# Learning a target surface one change at a time: a nanobody against a STAS domain-containing protein

The target is a STAS domain-containing protein from Salipiger, and the binder is a nanobody. Residues are numbered sequentially along each chain as shown.

Target sequence: MTDVHFHALEPARNRNGEDALVPFLLGARHLPVTISARDVGRLDSHRLQILLVAQKQWASEGIAFQLTDANDTFRAGLERLGLAPDHFDKDPLQ

Starting nanobody, the first parent sequence: QVQLQESGGGLVQAGGSLRLSCAASGSLSSDVFVGWYRQAPGKQREFVAISLAELTTYAGSVKGRFTISRDNAKNTVYLQMNSLEPEDTAVYYCNVSTERDSYWGQGTQVTVSA

Predicted structure:
């Protein structure tokens, strides 16, 4: 098992507004996580804010928070929401 | 299952303050996301504030004026709103997101008059 705490972001939140990202992050609290943005088709504000506050929380605890495989749609979503397109390219701990 | 009830909305003049409350029917642990969103007439619901444990993020338009907090002993999430502007007029919704599900309140109306 190469990425015990790994989650691939779904293309979008489902039509109920449900999102597997939250159960993953809460189940992996206090553990290093890797999140792939390879499949993102639409980055809504809620998922972005979850990622941002989680990144801050993991960093405050000294635990690795990595986002990988950011696609062009994900980066454009960051820019639309006021962030640099490379905001997640570096773990704040590294 | 968690049920959320917002209160504390109302009419206030620009420059004024309001404190919104969101009472949860079940226990709130430190390991849940809590947040506030708002929706003005004819617009999409937009992010206001979110918190996990001790960390928060805010929408740029409210940063420095609004503060999210919670009192887990009272199972309540708060939004302190200072220096209110007419553009803050909206229905404000509380959100709690857990490992099991995401829960939303029914909303409380905030109206800021010039």
């Amino acid at each position: 098992m190469t990425d015990v705490h790994f989650h691939a972001l779904e293309p979008a939140r489902n039509r109920n507004g449900e999102d597997a990202l939250v159960p993953f992050l809460l189940g992996a609290r206090h553990l290093p996580v890797t999140i792939s943005a390879r499949d993102v088709g639409r980055l809504d504000s809620h998922r972005l804010q979850i990622l941002l506050v989680a990144q801050k929380q993991w960093a405050s605890e000294g635990i690795a928070f990595q986002l990988t495989d950011a696609n062009d749609t994900f980066r454009a979503g960051l820019e639309r929401l006021g962030l640099a397109p490379d905001h997640f390219d570096k773990d704040p701990l590294q | 299952q968690v049920q959320l009830q917002e209160s504390g909305g109302g009419l206030v003049q620009a420059g004024g303050s309001l404190r919104l409350s969101c009472a949860a029917s079940g226990s709130l642990s430190s390991d849940v996301f809590v947040g506030w969103y708002r929706q003005a007439p004819g617009k999409q619901r937009e992010f206001v504030a979110i918190s996990l444990a001790e960390l928060t993020t805010y929408a740029g338009s409210v940063k420095g004026r609004f503060t999210i907090s919670r009192d887990n002993a009272k199972n309540t999430v708060y939004l302190q709103m200072n220096s209110l502007e007419p553009e803050d007029t909206a229905v404000y919704y509380c959100n709690v997101s857990t490992e099991r599900d995401s829960y939303w309140g029914q909303g409380t109306q905030v109206t800021v008059s010039a």

Every structure and every verdict on binding here comes from computation; nothing has been measured in the laboratory.

## 1. T57V and S102E

T57 sits in CDR2 and S102 in CDR3 of the binder. Are T57V and S102E, made together, likely to be harmful to binding? Yes, likely harmful: the variant is predicted to bind worse, and the parent sequence stays as it is.

In the parent sequence, T57 hydrogen-bonds to the target's Q49 and lies against its L52, V53 and K56. V57 keeps only the contacts with L52 and V53. S102 has no lasting contact with the target, whereas E102 forms a salt bridge with the target's R13. Perhaps the lost hydrogen bond, which valine's nonpolar side chain cannot make, costs more than the new charge pair returns, but the pair of changes leaves this unproven.

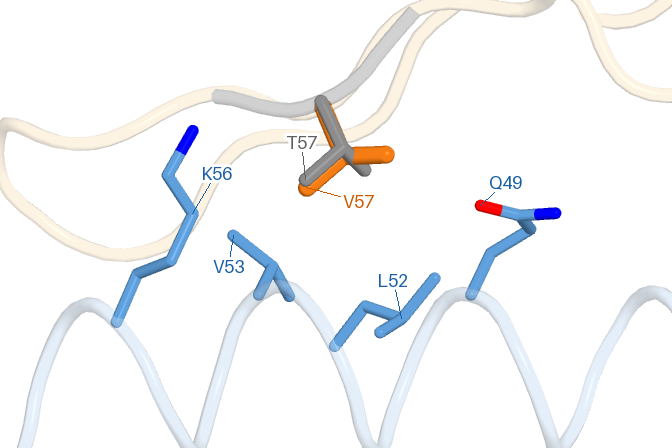
Close-up of T57V with the target's Q49, L52, V53 and K56; the old side chain is gray, the new one orange and the target's residues blue. Only one of the repeated predictions is pictured each time, with dashes for its possible hydrogen bonds; the text follows the consensus of the predictions, so the two can differ.

## 2. D31W and E99F

D31 is in CDR1, and E99 is in CDR3. Do D31W and E99F together do anything to binding at all? Yes, they are predicted to weaken it, and by a large margin. The parent sequence is kept.

D31 makes a salt bridge with the target's R29. E99 lies against the target's L26, and its side chain hydrogen-bonds to the backbone of G27. With both changes in place, the model no longer settles on a reliable placement for the binder, so the new contacts cannot be read. A likely contributor is charge: tryptophan cannot replace aspartate's salt bridge to R29. The share owed to E99F remains unknown.

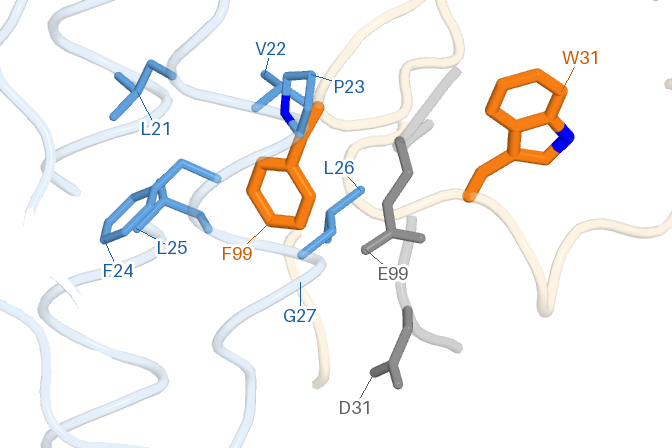
Close-up of E99F and D31W, with the variant laid onto the earlier design's pose, showing the target's L21, V22, P23, F24, L25, L26 and G27.

## 3. E99R and S102E

Both positions are in CDR3, and S102E now comes with a different partner. Sorry for my English, but I want to ask: after the E99R and S102E mutations, is the binding to the target going down? No, it is predicted to go up instead. This variant becomes the parent sequence.

R99 gives up glutamate's hydrogen bond to the backbone of G27 but still rests against the target's L26 and G27. S102 had no lasting contact; E102 pairs with the target's R13. Elsewhere, the binder's Y37 loses its packing against H46. The opposite charges of E102 and R13 offer a plausible reason for the gain, though E99R arrives at the same time and may share in it.

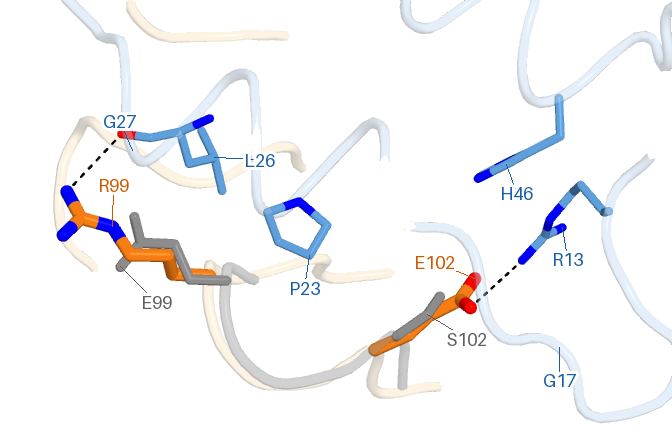
Close-up of E99R and S102E with the target's R13, G17, P23, L26, G27 and H46.

## 4. L55A

L55 is in CDR2, and this change trims a large nonpolar side chain to a small one. I was wondering whether you might tell me if the L55A change makes this binder a weaker binder of the target. Not weaker; stronger, in fact, according to the prediction. The change is carried forward.

L55 lies against the target's K56, Q57 and S60. A55 keeps K56 and Q57, loses S60, and gains a hydrogen bond from its own backbone to Q57. Nearby, L52 loses its contact with V53, and T57 loses those with L52 and K56. The new backbone hydrogen bond may help, but with so much packing given up, the contacts do not fully explain the improvement.

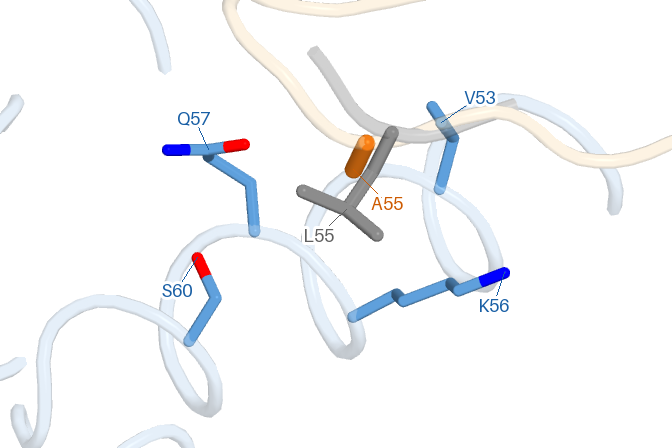
Close-up of L55A with the target's V53, K56, Q57 and S60.

## 5. T57V

Here the CDR2 change from the first variant returns alone, on a different parent sequence. Is binding to the target preserved, improved, or reduced following T57V? Preserved, by prediction; the parent sequence does not change.

T57 now touches only the target's V53, and its earlier hydrogen bond to Q49 is absent. V57 lies against both L52 and V53. The binder's I50 also gains contact with Q49, and its L52 with V53. Since threonine is no longer making a polar contact here, swapping it for nonpolar valine probably gives up little.

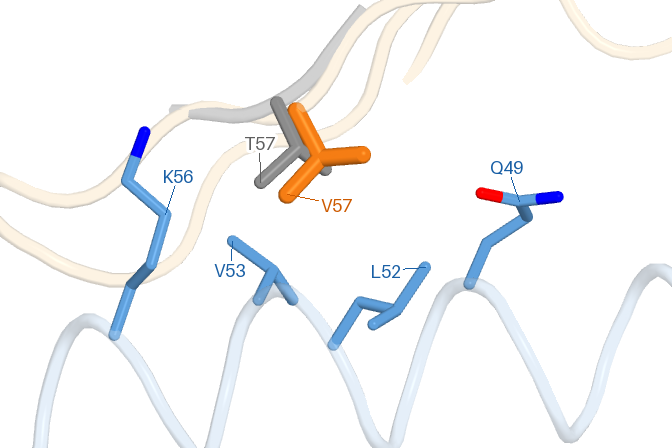
Close-up of T57V with the target's Q49, L52, V53 and K56.

## 6. T57V, S97M and D101G

T57V is joined by two CDR3 changes. Give me a call on T57V, S97M and D101G as a set: keep, cut, or indifferent? Keep; binding is predicted to improve, and all three changes enter the parent sequence.

V57 again meets L52 and V53. S97 touches only the target's V22, while M97 reaches V22, H46 and I50. Position 101 has no lasting contact before or after. Elsewhere, the binder's I50 gains Q49, L52 gains V53 and E102 gains packing against H46, while D31 loses its packing against R29. T57V alone is predicted to be flat on this same parent sequence, so the gain needs something more. Methionine's larger nonpolar side chain is a reasonable candidate, but S97M is never separated from D101G.

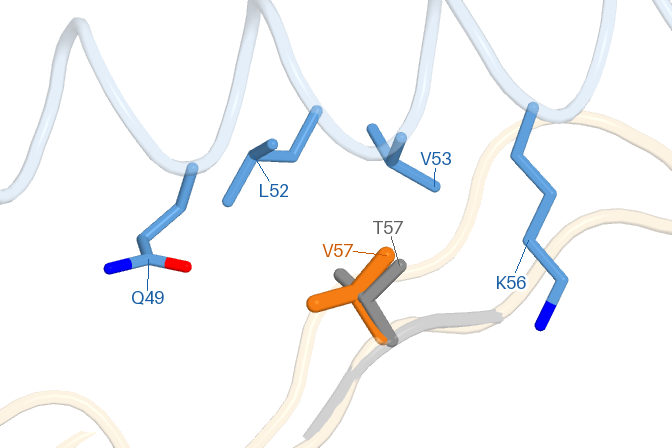
Close-up of T57V, one of the three changes, with the target's Q49, L52, V53 and K56.

## 7. S30T, S51I and R99Q

These changes fall in CDR1, CDR2 and CDR3 respectively. Are S30T, S51I and R99Q likely to be harmful to binding? No, likely neutral as a set, so the parent sequence stands.

S30 only grazes the target's R29, and T30 loses even that. Position 51 stays at the edge of V53 with either residue. R99 lies against L26 and hydrogen-bonds to its backbone; Q99 keeps the packing but not the hydrogen bond. D31 regains packing against R29, while E102 loses its packing against H46. The retained contact with L26 may be what matters most at position 99, though small opposing effects could also cancel out.

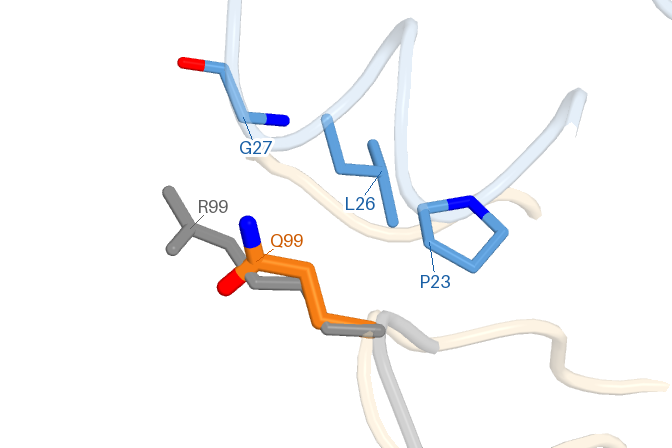
Close-up of R99Q with the target's P23, L26 and G27.

## 8. T56F

T56 is in CDR2, and phenylalanine is far larger and aromatic. Does T56F do anything to binding at all? Not really; it is predicted to be neutral, and the parent sequence remains.

At this position the binder's backbone hydrogen-bonds to the target's K56, and that bond survives the change. Neighboring V57 also gains contact with K56. Because the listed contact belongs to the backbone, the identity of the side chain probably matters less.

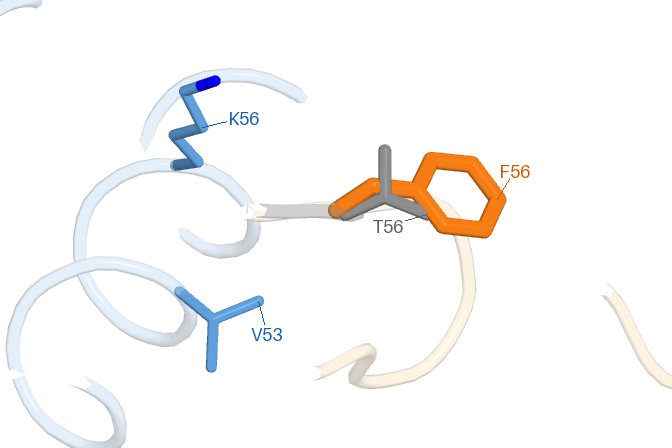
Close-up of T56F with the target's V53 and K56.

## 9. V57W

Position 57 now goes from valine to the much bulkier tryptophan. Sorry for my English, but I want to ask: after the V57W mutation, is the binding to the target going down? No, it is expected to stay level. The parent sequence is unchanged.

Both V57 and W57 lie against the target's L52 and V53. The binder's S30 also gains a backbone hydrogen bond to R29. Both side chains are largely nonpolar, which probably suits these neighbors, and the extra size brings no predicted benefit.

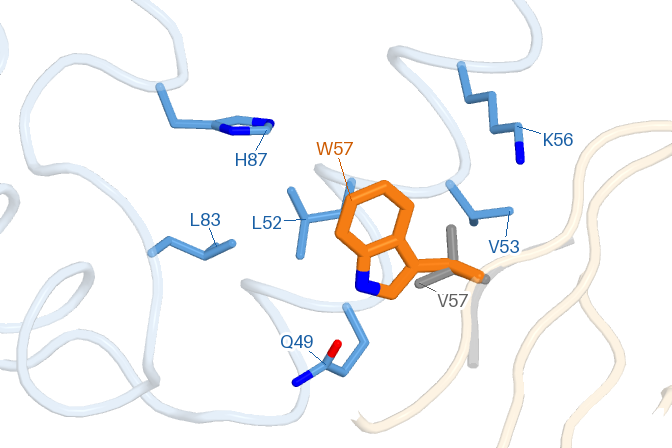
Close-up of V57W with the target's Q49, L52, V53, K56, L83 and H87.

## 10. R99K

This CDR3 change swaps one positively charged side chain for another. I was wondering whether you might tell me if the R99K change makes this binder a weaker binder of the target. Not weaker, just equivalent, as far as the model can tell. R99 stays in the parent sequence.

R99 contacts L26 and hydrogen-bonds to its backbone. K99 keeps the contact but loses the hydrogen bond, while S30 gains a backbone hydrogen bond to R29. As with glutamine at this position, the hydrogen bond seems dispensable as long as the side chain still covers L26.

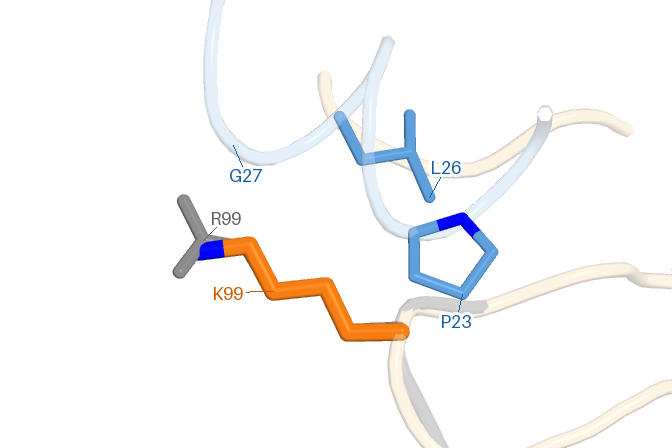
Close-up of R99K with the target's P23, L26 and G27.

## 11. A53M

A53 sits in CDR2, beside the target's Q57. Is binding to the target preserved, improved, or reduced following A53M? Preserved, the prediction says, and the parent sequence is kept.

Alanine lies against Q57, and so does methionine. The longer nonpolar side chain picks up no additional lasting contact, which probably explains why the extra size brings no gain.

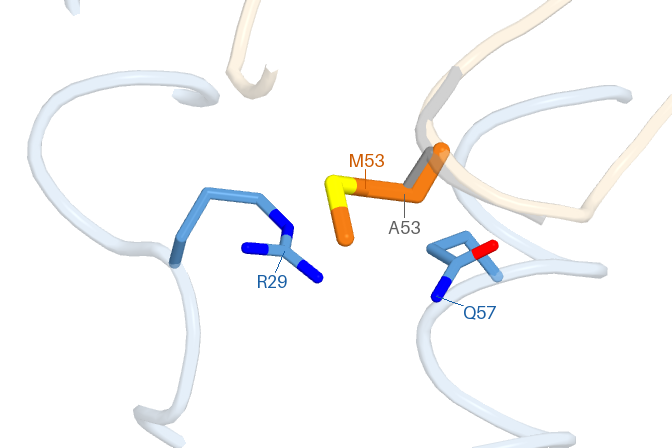
Close-up of A53M with the target's R29 and Q57.

## 12. I50D

The binder's I50, in CDR2, faces the target's Q49, I50 and V53. Give me a call on I50D: keep, cut, or indifferent? Cut; binding is predicted to worsen greatly. The parent sequence keeps its isoleucine.

D50 holds on to V53 but loses the target's Q49 and I50. Elsewhere, E102 loses its packing against H46. The likely problem is a negative charge placed where a nonpolar side chain had been covering nonpolar neighbors.

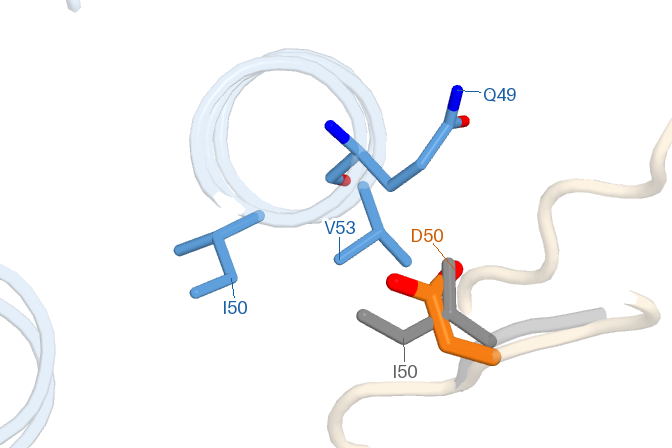
Close-up of I50D with the target's Q49, I50 and V53.

## 13. I50K and T56Q

The same isoleucine is now exchanged for lysine, alongside a second CDR2 change. Are I50K and T56Q likely to be harmful to binding? Yes, likely very harmful. The parent sequence is retained.

The binder is modelled in a different position on the target. K50 lies against L26 and R29 and hydrogen-bonds to Q57, in place of the old contacts with Q49, I50 and V53. Q56 loses the backbone hydrogen bond to K56 and only brushes L26. Charged lysine is probably a poor substitute for isoleucine, in line with I50D, although T56Q may contribute too.

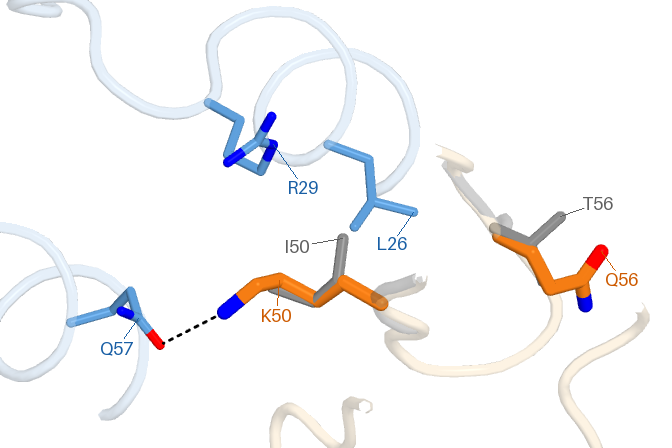
Close-up of I50K and T56Q, with the old binder laid onto the new pose, showing the target's L26, R29 and Q57.

## 14. F33W

F33, in CDR1, lies against the target's V22, L25, L26, I50 and V53. Does F33W, one aromatic residue for another, do anything to binding at all? Yes, it is predicted to weaken it severely, so phenylalanine stays in the parent sequence.

W33 keeps most of these neighbors, losing V22 and gaining A54. The contact changes alone do not account for so large a drop. Tryptophan's greater size may simply fit poorly here.

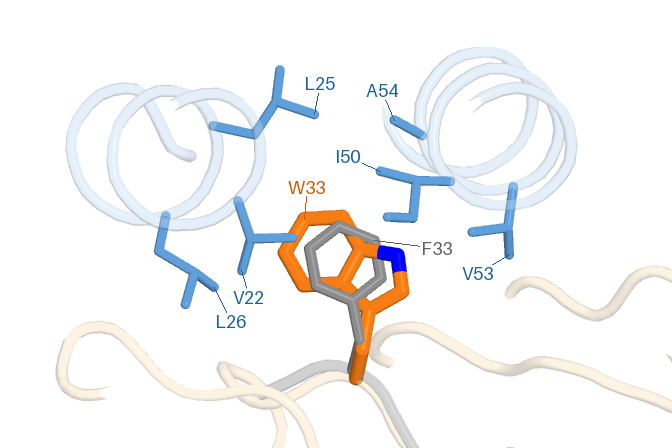
Close-up of F33W with the target's V22, L25, L26, I50, V53 and A54.

## 15. F33G, L52I and N95P

This variant changes CDR1, CDR2 and CDR3 at once. Sorry for my English, but I want to ask: after the F33G, L52I and N95P mutations, is the binding to the target going down? Yes, it is predicted to go down sharply. The parent sequence is unchanged.

G33 keeps only a marginal contact with L26. I52 retains V53 but loses Q57, and P95 loses a slight contact with H46. M97 also lets go of H46 and I50. Removing phenylalanine's large nonpolar side chain is a likely cause, but the three changes are not tested separately.

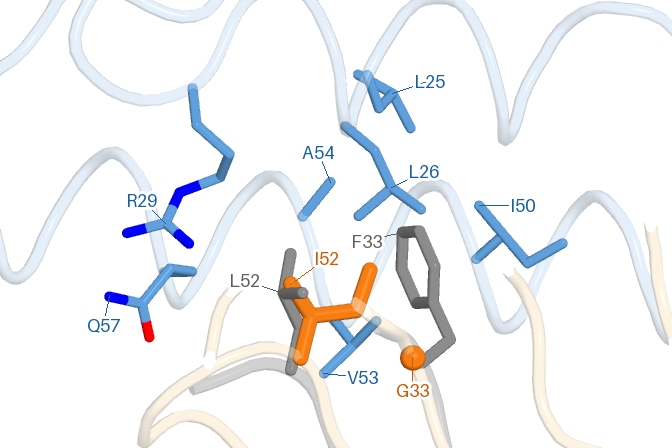
Close-up of L52I and F33G with the target's L25, L26, R29, I50, V53, A54 and Q57.

## 16. E54A

E54 is in CDR2, and this change removes its negative charge. I was wondering whether you might tell me if the E54A change makes this binder a weaker binder of the target. Not weaker, just equivalent by prediction, so the parent sequence stays.

The backbone at position 54 hydrogen-bonds to the target's Q57 with either residue. The glutamate side chain has no listed contact of its own, so its loss probably matters little.

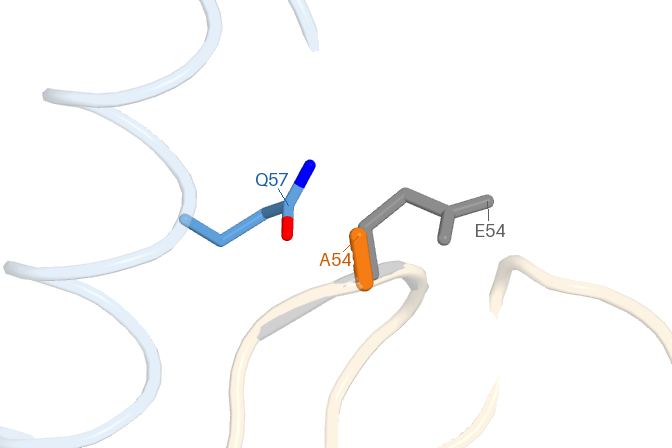
Close-up of E54A with the target's Q57.

## The resulting design

The best design overall is the parent sequence established by T57V, S97M and D101G. Relative to the start it carries L55A, T57V, S97M, E99R, D101G and S102E, and it is predicted to bind far better.

Final sequence: QVQLQESGGGLVQAGGSLRLSCAASGSLSSDVFVGWYRQAPGKQREFVAISLAEATVYAGSVKGRFTISRDNAKNTVYLQMNSLEPEDTAVYYCNVMTRRGEYWGQGTQVTVSA

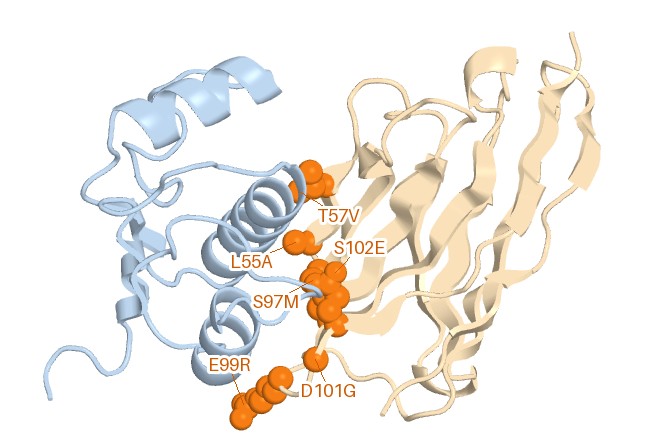
The whole final complex, with the target pale blue, the binder pale orange and the side chains that differ from the start shown as orange spheres.

## What this target wants from a binder

The predictions favor a nonpolar core in which the binder's F33 and I50 cover the target's V22, L25, L26, I50 and V53. Position 33 favors phenylalanine: tryptophan alone is predicted to be much worse, and glycine fares badly within a triple change. Position 50 favors isoleucine. Aspartate alone is strongly disfavored, and lysine fails alongside T56Q, so charge is best avoided there.

Around that core, acidic side chains can meet the target's arginines: D31 with R29, and E102 with R13. Support for both is indirect, since D31W is tested only with E99F, and S102E appears in one weaker pair and one stronger pair. Methionine at 97 is promising for covering V22, H46 and I50, but its benefit is not separated from that of D101G.

Position 55 favors small alanine over leucine. Position 57 accepts threonine, valine or tryptophan in the later parent sequences, and position 99 tolerates arginine, lysine or, within a triple change, glutamine, all of them touching L26. Positions 53, 54 and 56 tolerate the single changes tried, with the contacts at 54 and 56 made by the backbone. The predictions therefore favor protecting F33 and I50 first, and expecting little from added bulk at 53, 56 or 57.